User: The target is a bacterial DUF503 domain-containing protein: MIIGLRTVELFIPHAQSLKEKRQVLRRIKDRVKSKLNVSYSEIDHQDKWQRSCLGFVTIANRRVDIDRRLDSIIRIIEADDRVVVVEMEQEYL

The starting binder is a nanobody: QVKLEESGGGLVQAGGSLRLSCAASGRTISNFNVGWFRQTPGKERELVAAIRWINGRPHYADSVKGRFTISRDNAKSTVYLQMNSLKPEDTAVYYCAAFSSSDRKSYWGPGTQVTVSS

This is the structural model for those sequences.
């Protein structure tokens, strides 16, 4: 059993309030949740309009299954024109 | 492995212009998001501008929009930041960073100093 953790740093260049940022993040969360079995949370920059750090966690028996699942999240995020991915890390637990 | 190196920093008077370059070696970065960050003393590193690999669209922080332009030359594996109408507030160390989803990591350059005198 392996736990995969991915952190993703985002830039949200057009957000003009925390409310607008939360709407962008909610759209990403809904798309990820509808397609993938992962847990998600904003883990940093909660007080900033144009930045966010998202944490995603999932569990599988093989690293390749974790990688495939977490890579699908990045594709979903990069398809959203309102955000830019600027940093990413991954750990296995 | 990708190595990034910034150049073009220096001292300039307010109202002036500088062009920063971020050259990549080792591998092409045509499929990387590339961003320019800056850090002033006593503050967190902030994103200034970024360009998405997937559609080539540039994005800017509000503080530099209309003054700075990010561009990419994939043939030279180089990303530029054209900085016009510089202000003393733009004084910082400027870092280039490139993100690859296939590598699942970001690469950072060592930074270049930009100083804008009044």

What is the site like?

Expert: It centres on the target's strand from Val84 to Gln90, which offers hydrophobic side chains and backbone hydrogen-bonding groups. Around it lie Phe11, Pro13, a loop carrying Asp80 and Asp81, and an acidic helical surface with Asp67, Asp71 and Glu78. Numbering is sequential along each chain, with no antibody scheme. Every structure and every verdict on binding here is computed, not measured.

User: How does Asn55Ser+Ser101Asn+Arg104His compare with the start?

Expert: It ranks lower, so the start remains the running best. In the starting binder, CDR2's Asn55 hydrogen-bonds to target Asp81, while in CDR3 Ser101 only grazes the surface and Arg104 forms salt bridges to target Asp67 and Asp71. The candidate has no reliable modelled placement. Losing those polar contacts may matter, but no one mutation can be blamed.

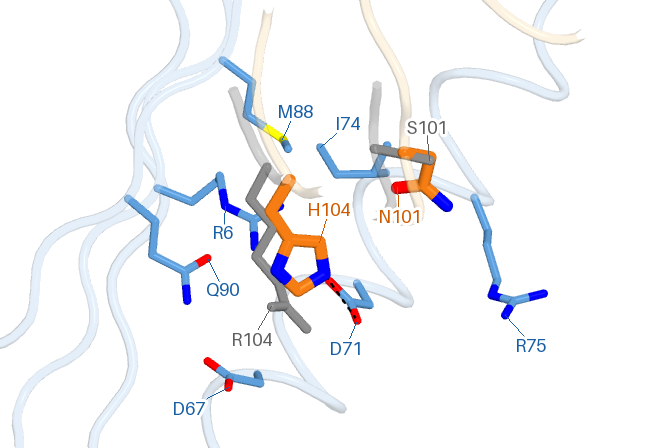
Arg104His and Ser101Asn near target Asp67, Asp71 and Ile74, with old side chains gray, new ones orange and target residues blue. Only one of the repeated predictions is pictured each time, with dashes for its possible hydrogen bonds; the text follows the consensus of the predictions, so the two can differ.

User: What about Arg57Tyr?

Expert: Predicted affinity is about the same, and the mutation is not kept. Arg57 in CDR2 makes a salt bridge to target Asp81, whereas tyrosine just brushes target His14. Binder Asp62 gains a hydrogen bond to target Gln50, so the bridge may be either dispensable or compensated.

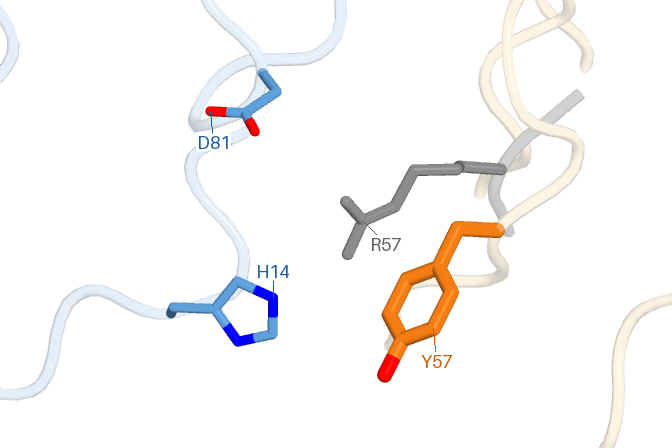
Arg57Tyr with target His14 and Asp81.

User: And Arg52His+Phe99Leu+Arg104Val?

Expert: That is a large predicted loss. Arg52 in CDR2 pairs with target Asp81 and bonds to the backbone of Glu78, and Phe99 in CDR3 rests on the target strand. With these and Arg104 replaced, the binder cannot be placed with confidence. Removing positive charge beside an acidic surface is a plausible cause.

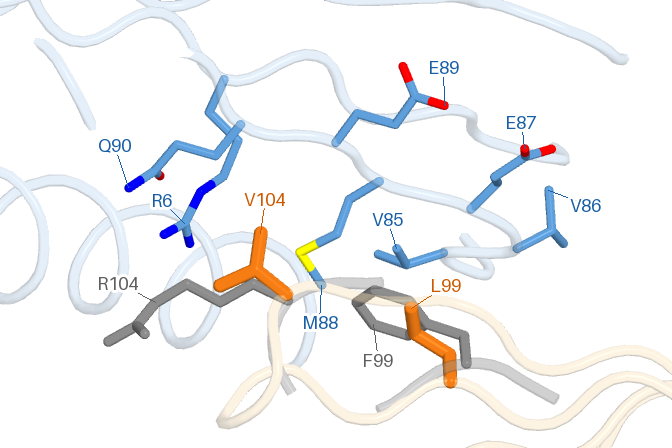
Arg104Val and Phe99Leu with target Arg6 and Val85 through Gln90.

User: What does Arg52Lys do?

Expert: Predicted affinity rises, and this becomes the running best. Lysine gives up the salt bridge to target Asp81 but stays against Val84, and its hydrogen bonds reach the target backbone at Asp80 and Val83 as well as Glu78. Its compact ammonium group probably suits this cluster of carbonyls better than arginine's flat guanidinium. Binder Ala50 also settles against target Phe11.

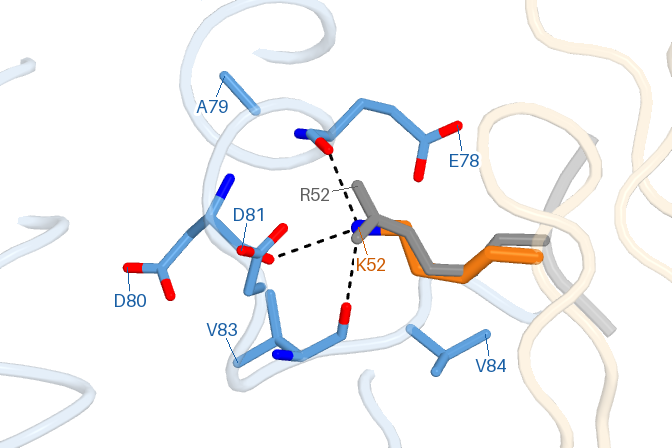
Arg52Lys with target Glu78, Asp80, Asp81, Val83 and Val84.

User: Building on that, how does Lys52Ile+Phe99Leu+Ser106Lys fare?

Expert: It ranks far lower, with no dependable model of the complex. Isoleucine cannot donate Lys52's side-chain hydrogen bonds, and leucine changes the shape lying on the strand. Ser106 in CDR3, which bonds to the backbone of target Val86, gives way to a much longer residue. Any of these could contribute.

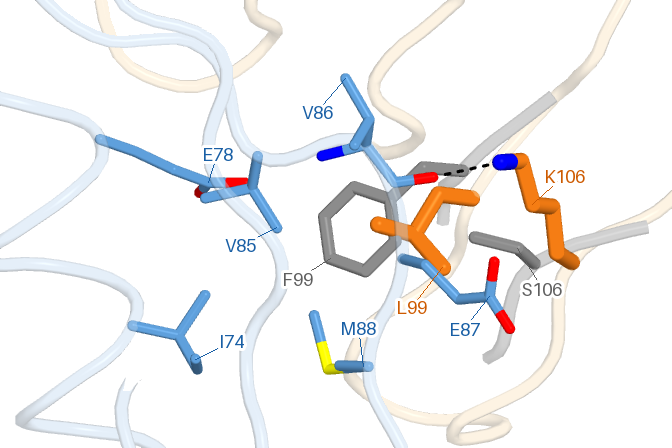
Phe99Leu and Ser106Lys with target Val85 through Met88.

User: What happens with Ala50Gly?

Expert: Predicted affinity falls. The methyl group of this CDR2 alanine touches target Phe11, and glycine makes no lasting contact. Salt bridges appear elsewhere, but binder Asn33 loses its bond to the backbone of target Val85. The methyl seems to be a useful piece of hydrophobic filling.

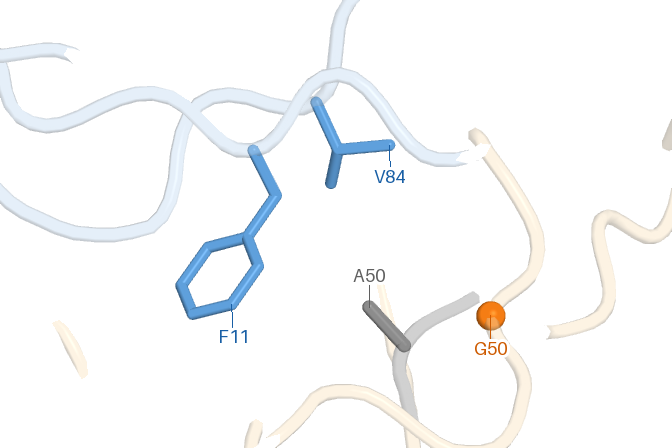
Ala50Gly with target Phe11 and Val84.

User: How about Lys52Arg+Phe99Asp+Arg104Lys?

Expert: The predicted loss is large, and the binder's position becomes uncertain. The candidate undoes the favorable lysine at 52 and alters the partner of target Asp67 and Asp71. It also puts a negative charge where Phe99 lay against the target's Val85 through Met88, which is probably costly beside hydrophobic residues and Glu87, though that effect is not isolated.

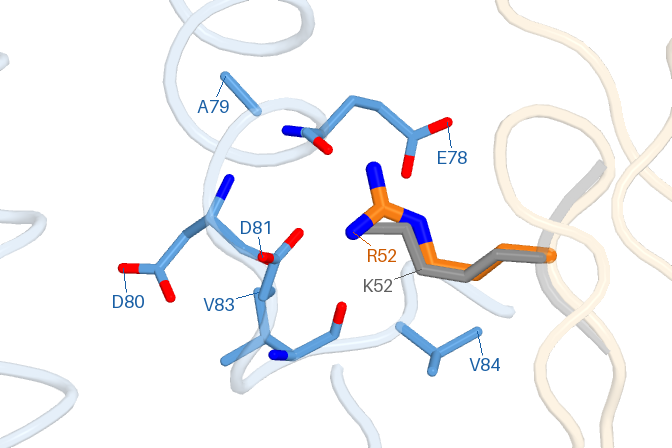
Lys52Arg, with the variant laid onto the earlier design's pose, near target Glu78, Asp80, Asp81 and Val83.

User: What does Asn33Val give?

Expert: Predicted affinity falls sharply. Asn33 in CDR1 hydrogen-bonds to target Glu78 and the backbone of Val85 while touching Val84. Valine is similar in size but has no polar side-chain atoms, and no convincing complex emerges, which suggests that the amide matters.

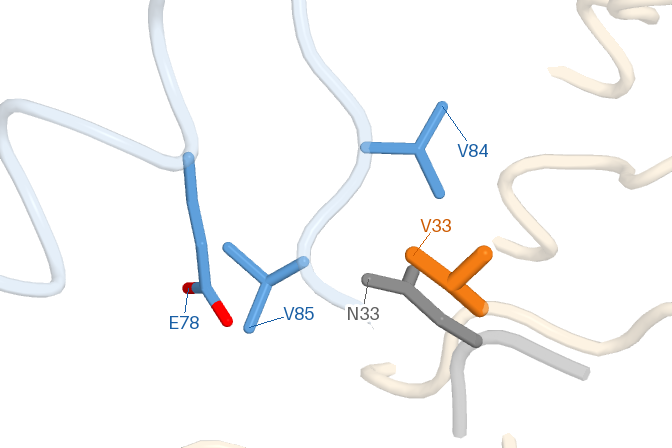
Asn33Val with target Glu78, Val84 and Val85.

User: And Asn31Thr+Ser101Ala+Lys105Arg?

Expert: This candidate ranks higher, and all three mutations join the running best. Position 31 in CDR1 has no stable target contact before or after. In CDR3, position 101 still only skims target Ile74 and Met88, and position 105 skims Met88. The contacts do not explain the gain.

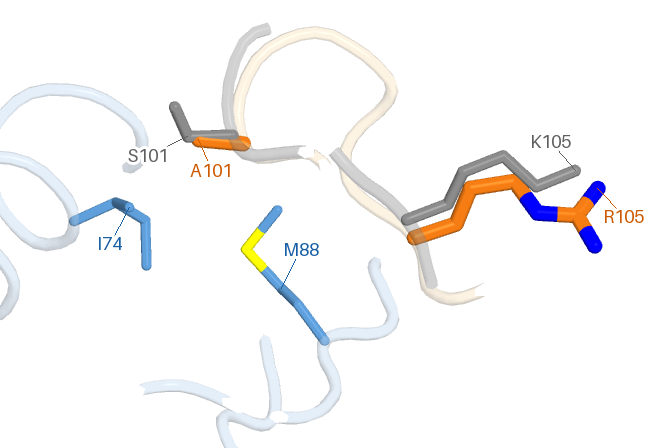
Ser101Ala and Lys105Arg with target Ile74 and Met88.

User: How does Arg104Lys do by itself?

Expert: Predicted affinity is lower. Lysine keeps the salt bridge to target Asp71 and the contact with Met88, but lets go of Asp67. Arginine's broader charged group appears better able to span these helix aspartates, so charge alone seems insufficient.

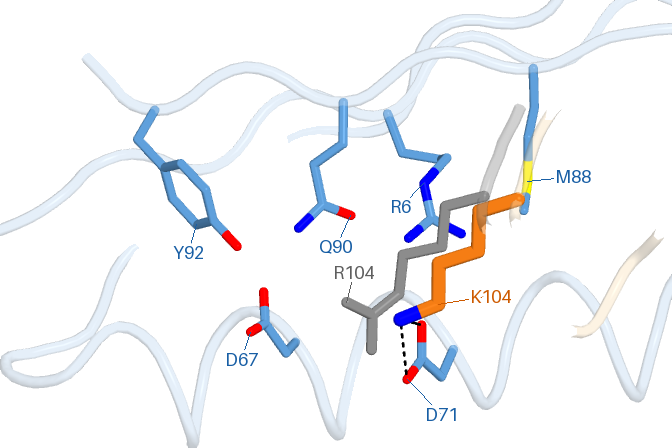
Arg104Lys with target Arg6, Asp67, Asp71 and Met88.

User: What about Ala50Leu?

Expert: It ranks lower. Leucine meets target Val84 instead of Phe11, and binder Arg45 loses a backbone hydrogen bond to target Arg51. Since glycine also loses the Phe11 contact and ranks lower, alanine looks like the best size among those tried.

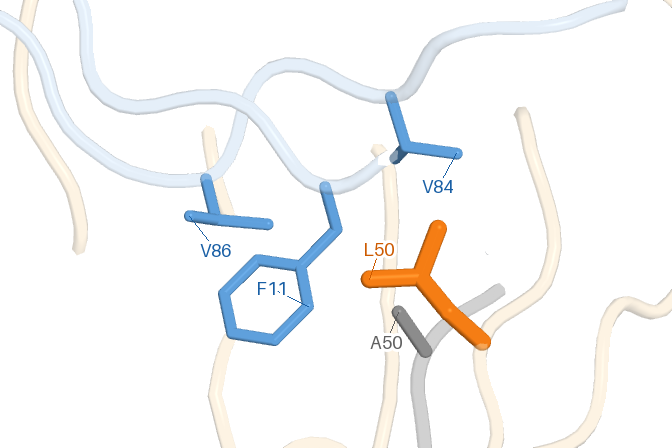
Ala50Leu with target Phe11, Val84 and Val86.

User: What is the result for Asn33Trp?

Expert: It brings a large predicted loss. Tryptophan lies along target Val84 through Val86 and retains a bond to the Val85 backbone, but the bond to Glu78 disappears. Binder His59 also comes away from target Pro13 and Val84. Taken with the valine result, this suggests a position that needs a small, polar residue.

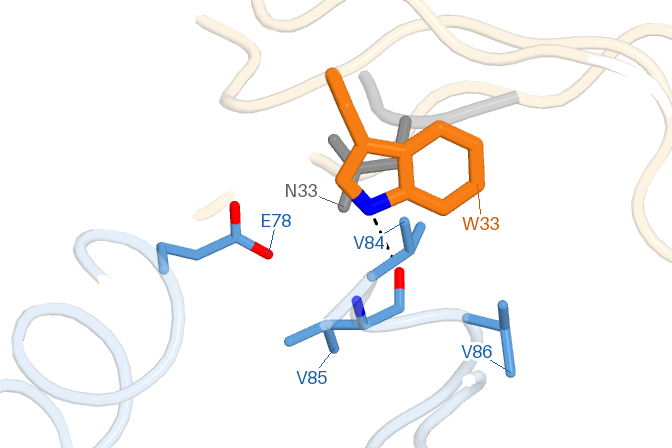
Asn33Trp with target Glu78 and Val84 through Val86.

User: And Arg104Glu?

Expert: Predicted affinity falls steeply, and the complex has no trustworthy arrangement. A carboxylate replaces the positive group that paired with target Asp67 and Asp71, probably turning attraction into repulsion. The target's nearby Arg6 apparently cannot make up for that.

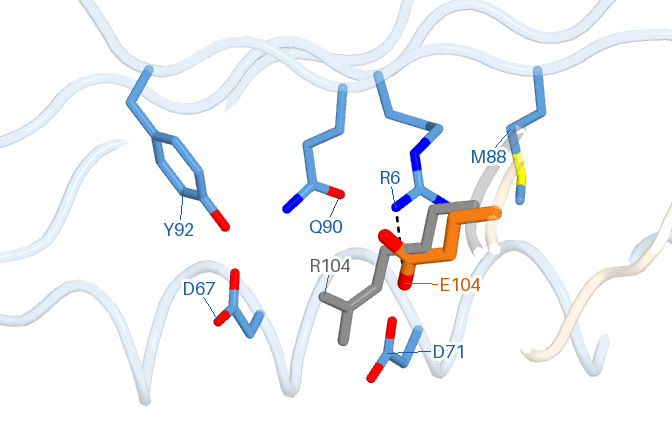
Arg104Glu with target Arg6, Asp67 and Asp71.

User: Where does His59Ser+Arg104Val+Arg105Tyr land?

Expert: It ranks far lower, with its placement unresolved. His59 in CDR2 covers target Phe11, Pro13 and Val84, a patch that serine is probably too small to span. Valine cannot form Arg104's salt bridges, while Arg105 had only a glancing contact to lose. The first two mutations are the likelier causes, but they cannot be separated here.

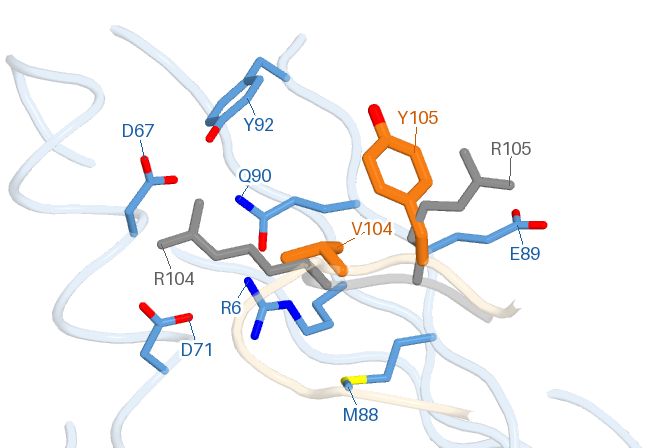
Arg104Val and Arg105Tyr with target Asp67, Asp71, Met88 and Glu89.

User: What does Ser106Lys do alone?

Expert: Predicted affinity is much lower. Serine bonds to the backbone of target Val86 and sits against Glu87. Lysine might seem a good partner for that glutamate, yet it yields no credible placement. A long side chain may simply not fit so close to the strand.

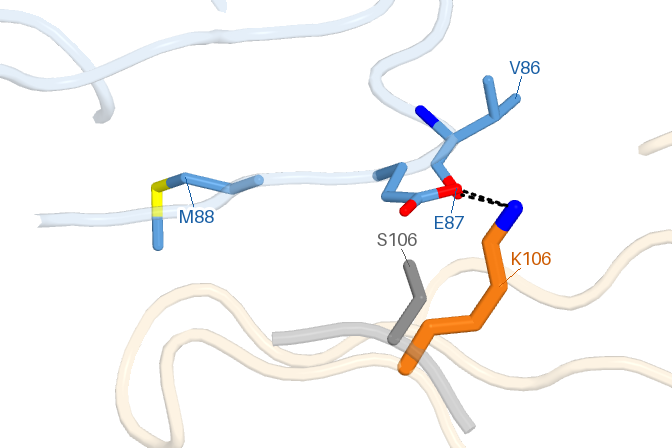
Ser106Lys with target Val86, Glu87 and Met88.

User: How about Phe99Val?

Expert: It gives a large predicted gain and becomes the running best. Valine touches the same target stretch as phenylalanine, Val85 through Met88, but the contacts around it shift. Binder Arg104 trades its contact with target Met88 for a backbone-to-backbone hydrogen bond with Gln90, and binder Ser106 now pairs with the Met88 backbone. Framework residues Phe37 and Leu47 reach target Glu87 and Val86, respectively, although binder Arg45 loses its bond to target Arg51. The smaller, strand-favoring valine plausibly lets CDR3 line up more closely with the target strand.

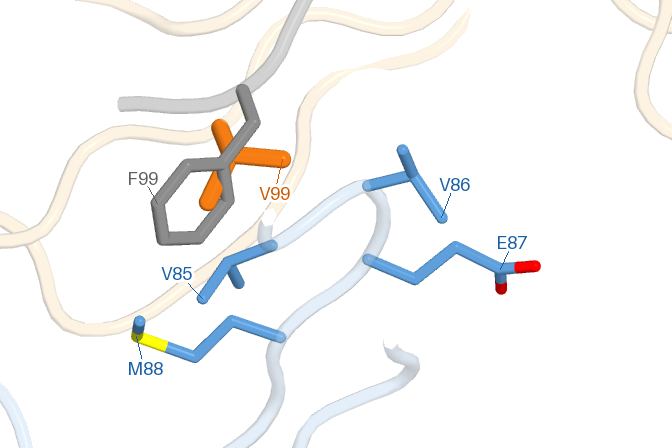
Phe99Val with target Val85 through Met88.

User: From there, what does Arg104Gln+Arg105Val+Ser106Ile do?

Expert: Predicted affinity falls a long way, leaving the binding geometry uncertain. Glutamine lacks the charge that pairs with target Asp67 and Asp71, and isoleucine adds bulk where Ser106 meets the target backbone. Arg105 only brushed target Met88 and Glu89, so its replacement may matter less.

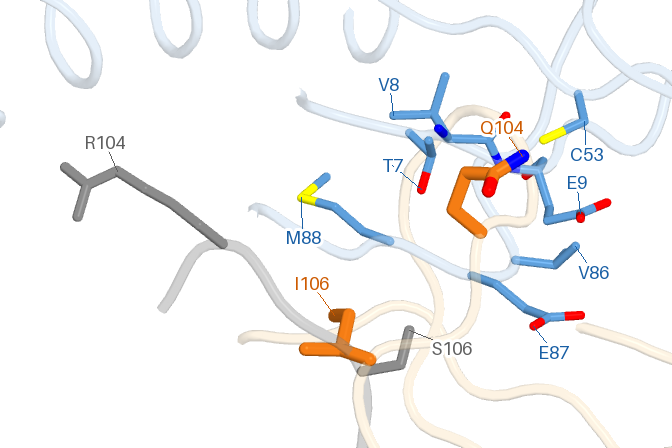
Arg104Gln and Ser106Ile, with the variant laid onto the earlier design's pose, near target Thr7 through Glu9 and Val86 through Met88.

User: And Ser106Ile on its own?

Expert: It also ranks far lower, with no reliable placement. Ser106 hydrogen-bonds to the backbone of target Met88 through both its main chain and its side chain. Isoleucine removes the hydroxyl and may crowd the pairing, an explanation that fits lysine too.

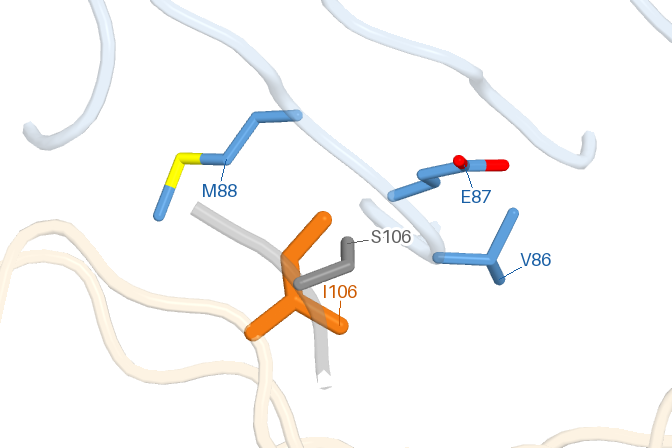
Ser106Ile with target Val86, Glu87 and Met88.

User: How does Arg57Lys+Val99Phe+Arg105Lys compare?

Expert: Its predicted affinity is far lower. Position 57 has no persistent contact either way, and position 105 stays peripheral. Phenylalanine touches the same target strand residues as valine, but binder Arg104 loses its backbone bond to target Gln90, and binder Phe37 leaves target Glu87. This reverses changes seen with Phe99Val alone, making position 99 the likely main cause.

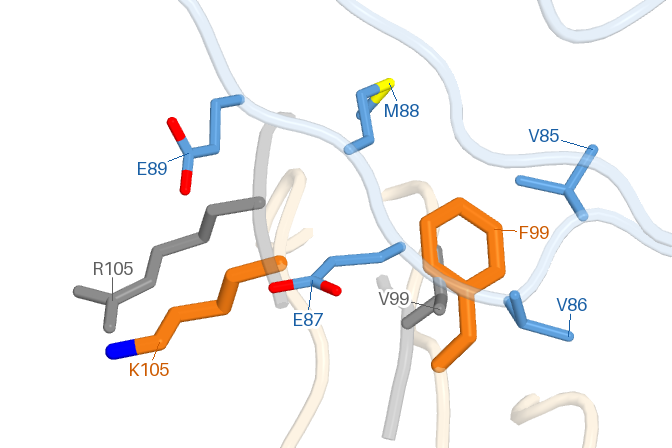
Val99Phe and Arg105Lys with target Val85 through Glu89.

User: Which design is best overall?

Expert: The candidate carrying Asn31Thr+Arg52Lys+Phe99Val+Ser101Ala+Lys105Arg, which ranks far higher than the start and has a confidently predicted interface. Its sequence is: QVKLEESGGGLVQAGGSLRLSCAASGRTISTFNVGWFRQTPGKERELVAAIKWINGRPHYADSVKGRFTISRDNAKSTVYLQMNSLKPEDTAVYYCAAVSASDRRSYWGPGTQVTVSS

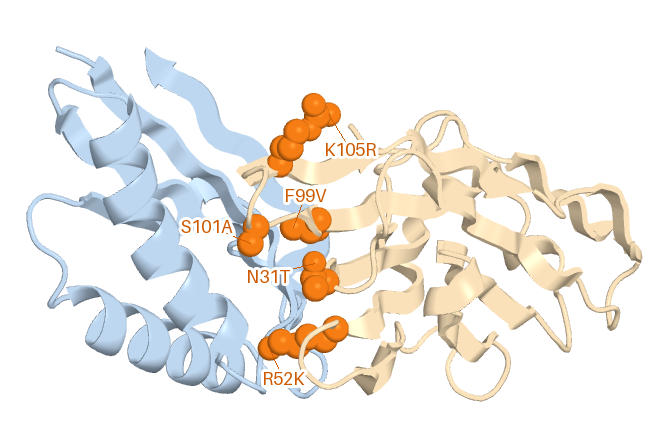
The whole final complex, with the target pale blue, the binder pale orange and the side chains that differ from the start as orange spheres.

User: What does this target want from a binder?

Expert: The predictions favor a close fit along the target's Val84 to Gln90 strand, with hydrogen bonds to its backbone. On the binder, that means a compact valine rather than phenylalanine at 99, a small hydroxyl-bearing serine at 106 and a small polar asparagine at 33.

They also favor positive groups matched in shape to their partners: lysine at 52 for the backbone carbonyls of target Glu78, Asp80 and Val83, and arginine at 104 for target Asp67 and Asp71. Alanine at 50 suits target Phe11. Binder Phe37, Leu47 and His59 add modelled packing, and Glu44 and Arg45 form salt bridges to target Lys48 and Glu87, though none of these is mutated alone.

The changes to avoid, by these predictions, are long or bulky residues at 106, hydrophobic replacements at 33, shrinking or enlarging Ala50, and reversing or probably even removing the charge at 104. Lysine and arginine should not be treated as interchangeable, since the modelled interface prefers lysine at 52 and arginine at 104.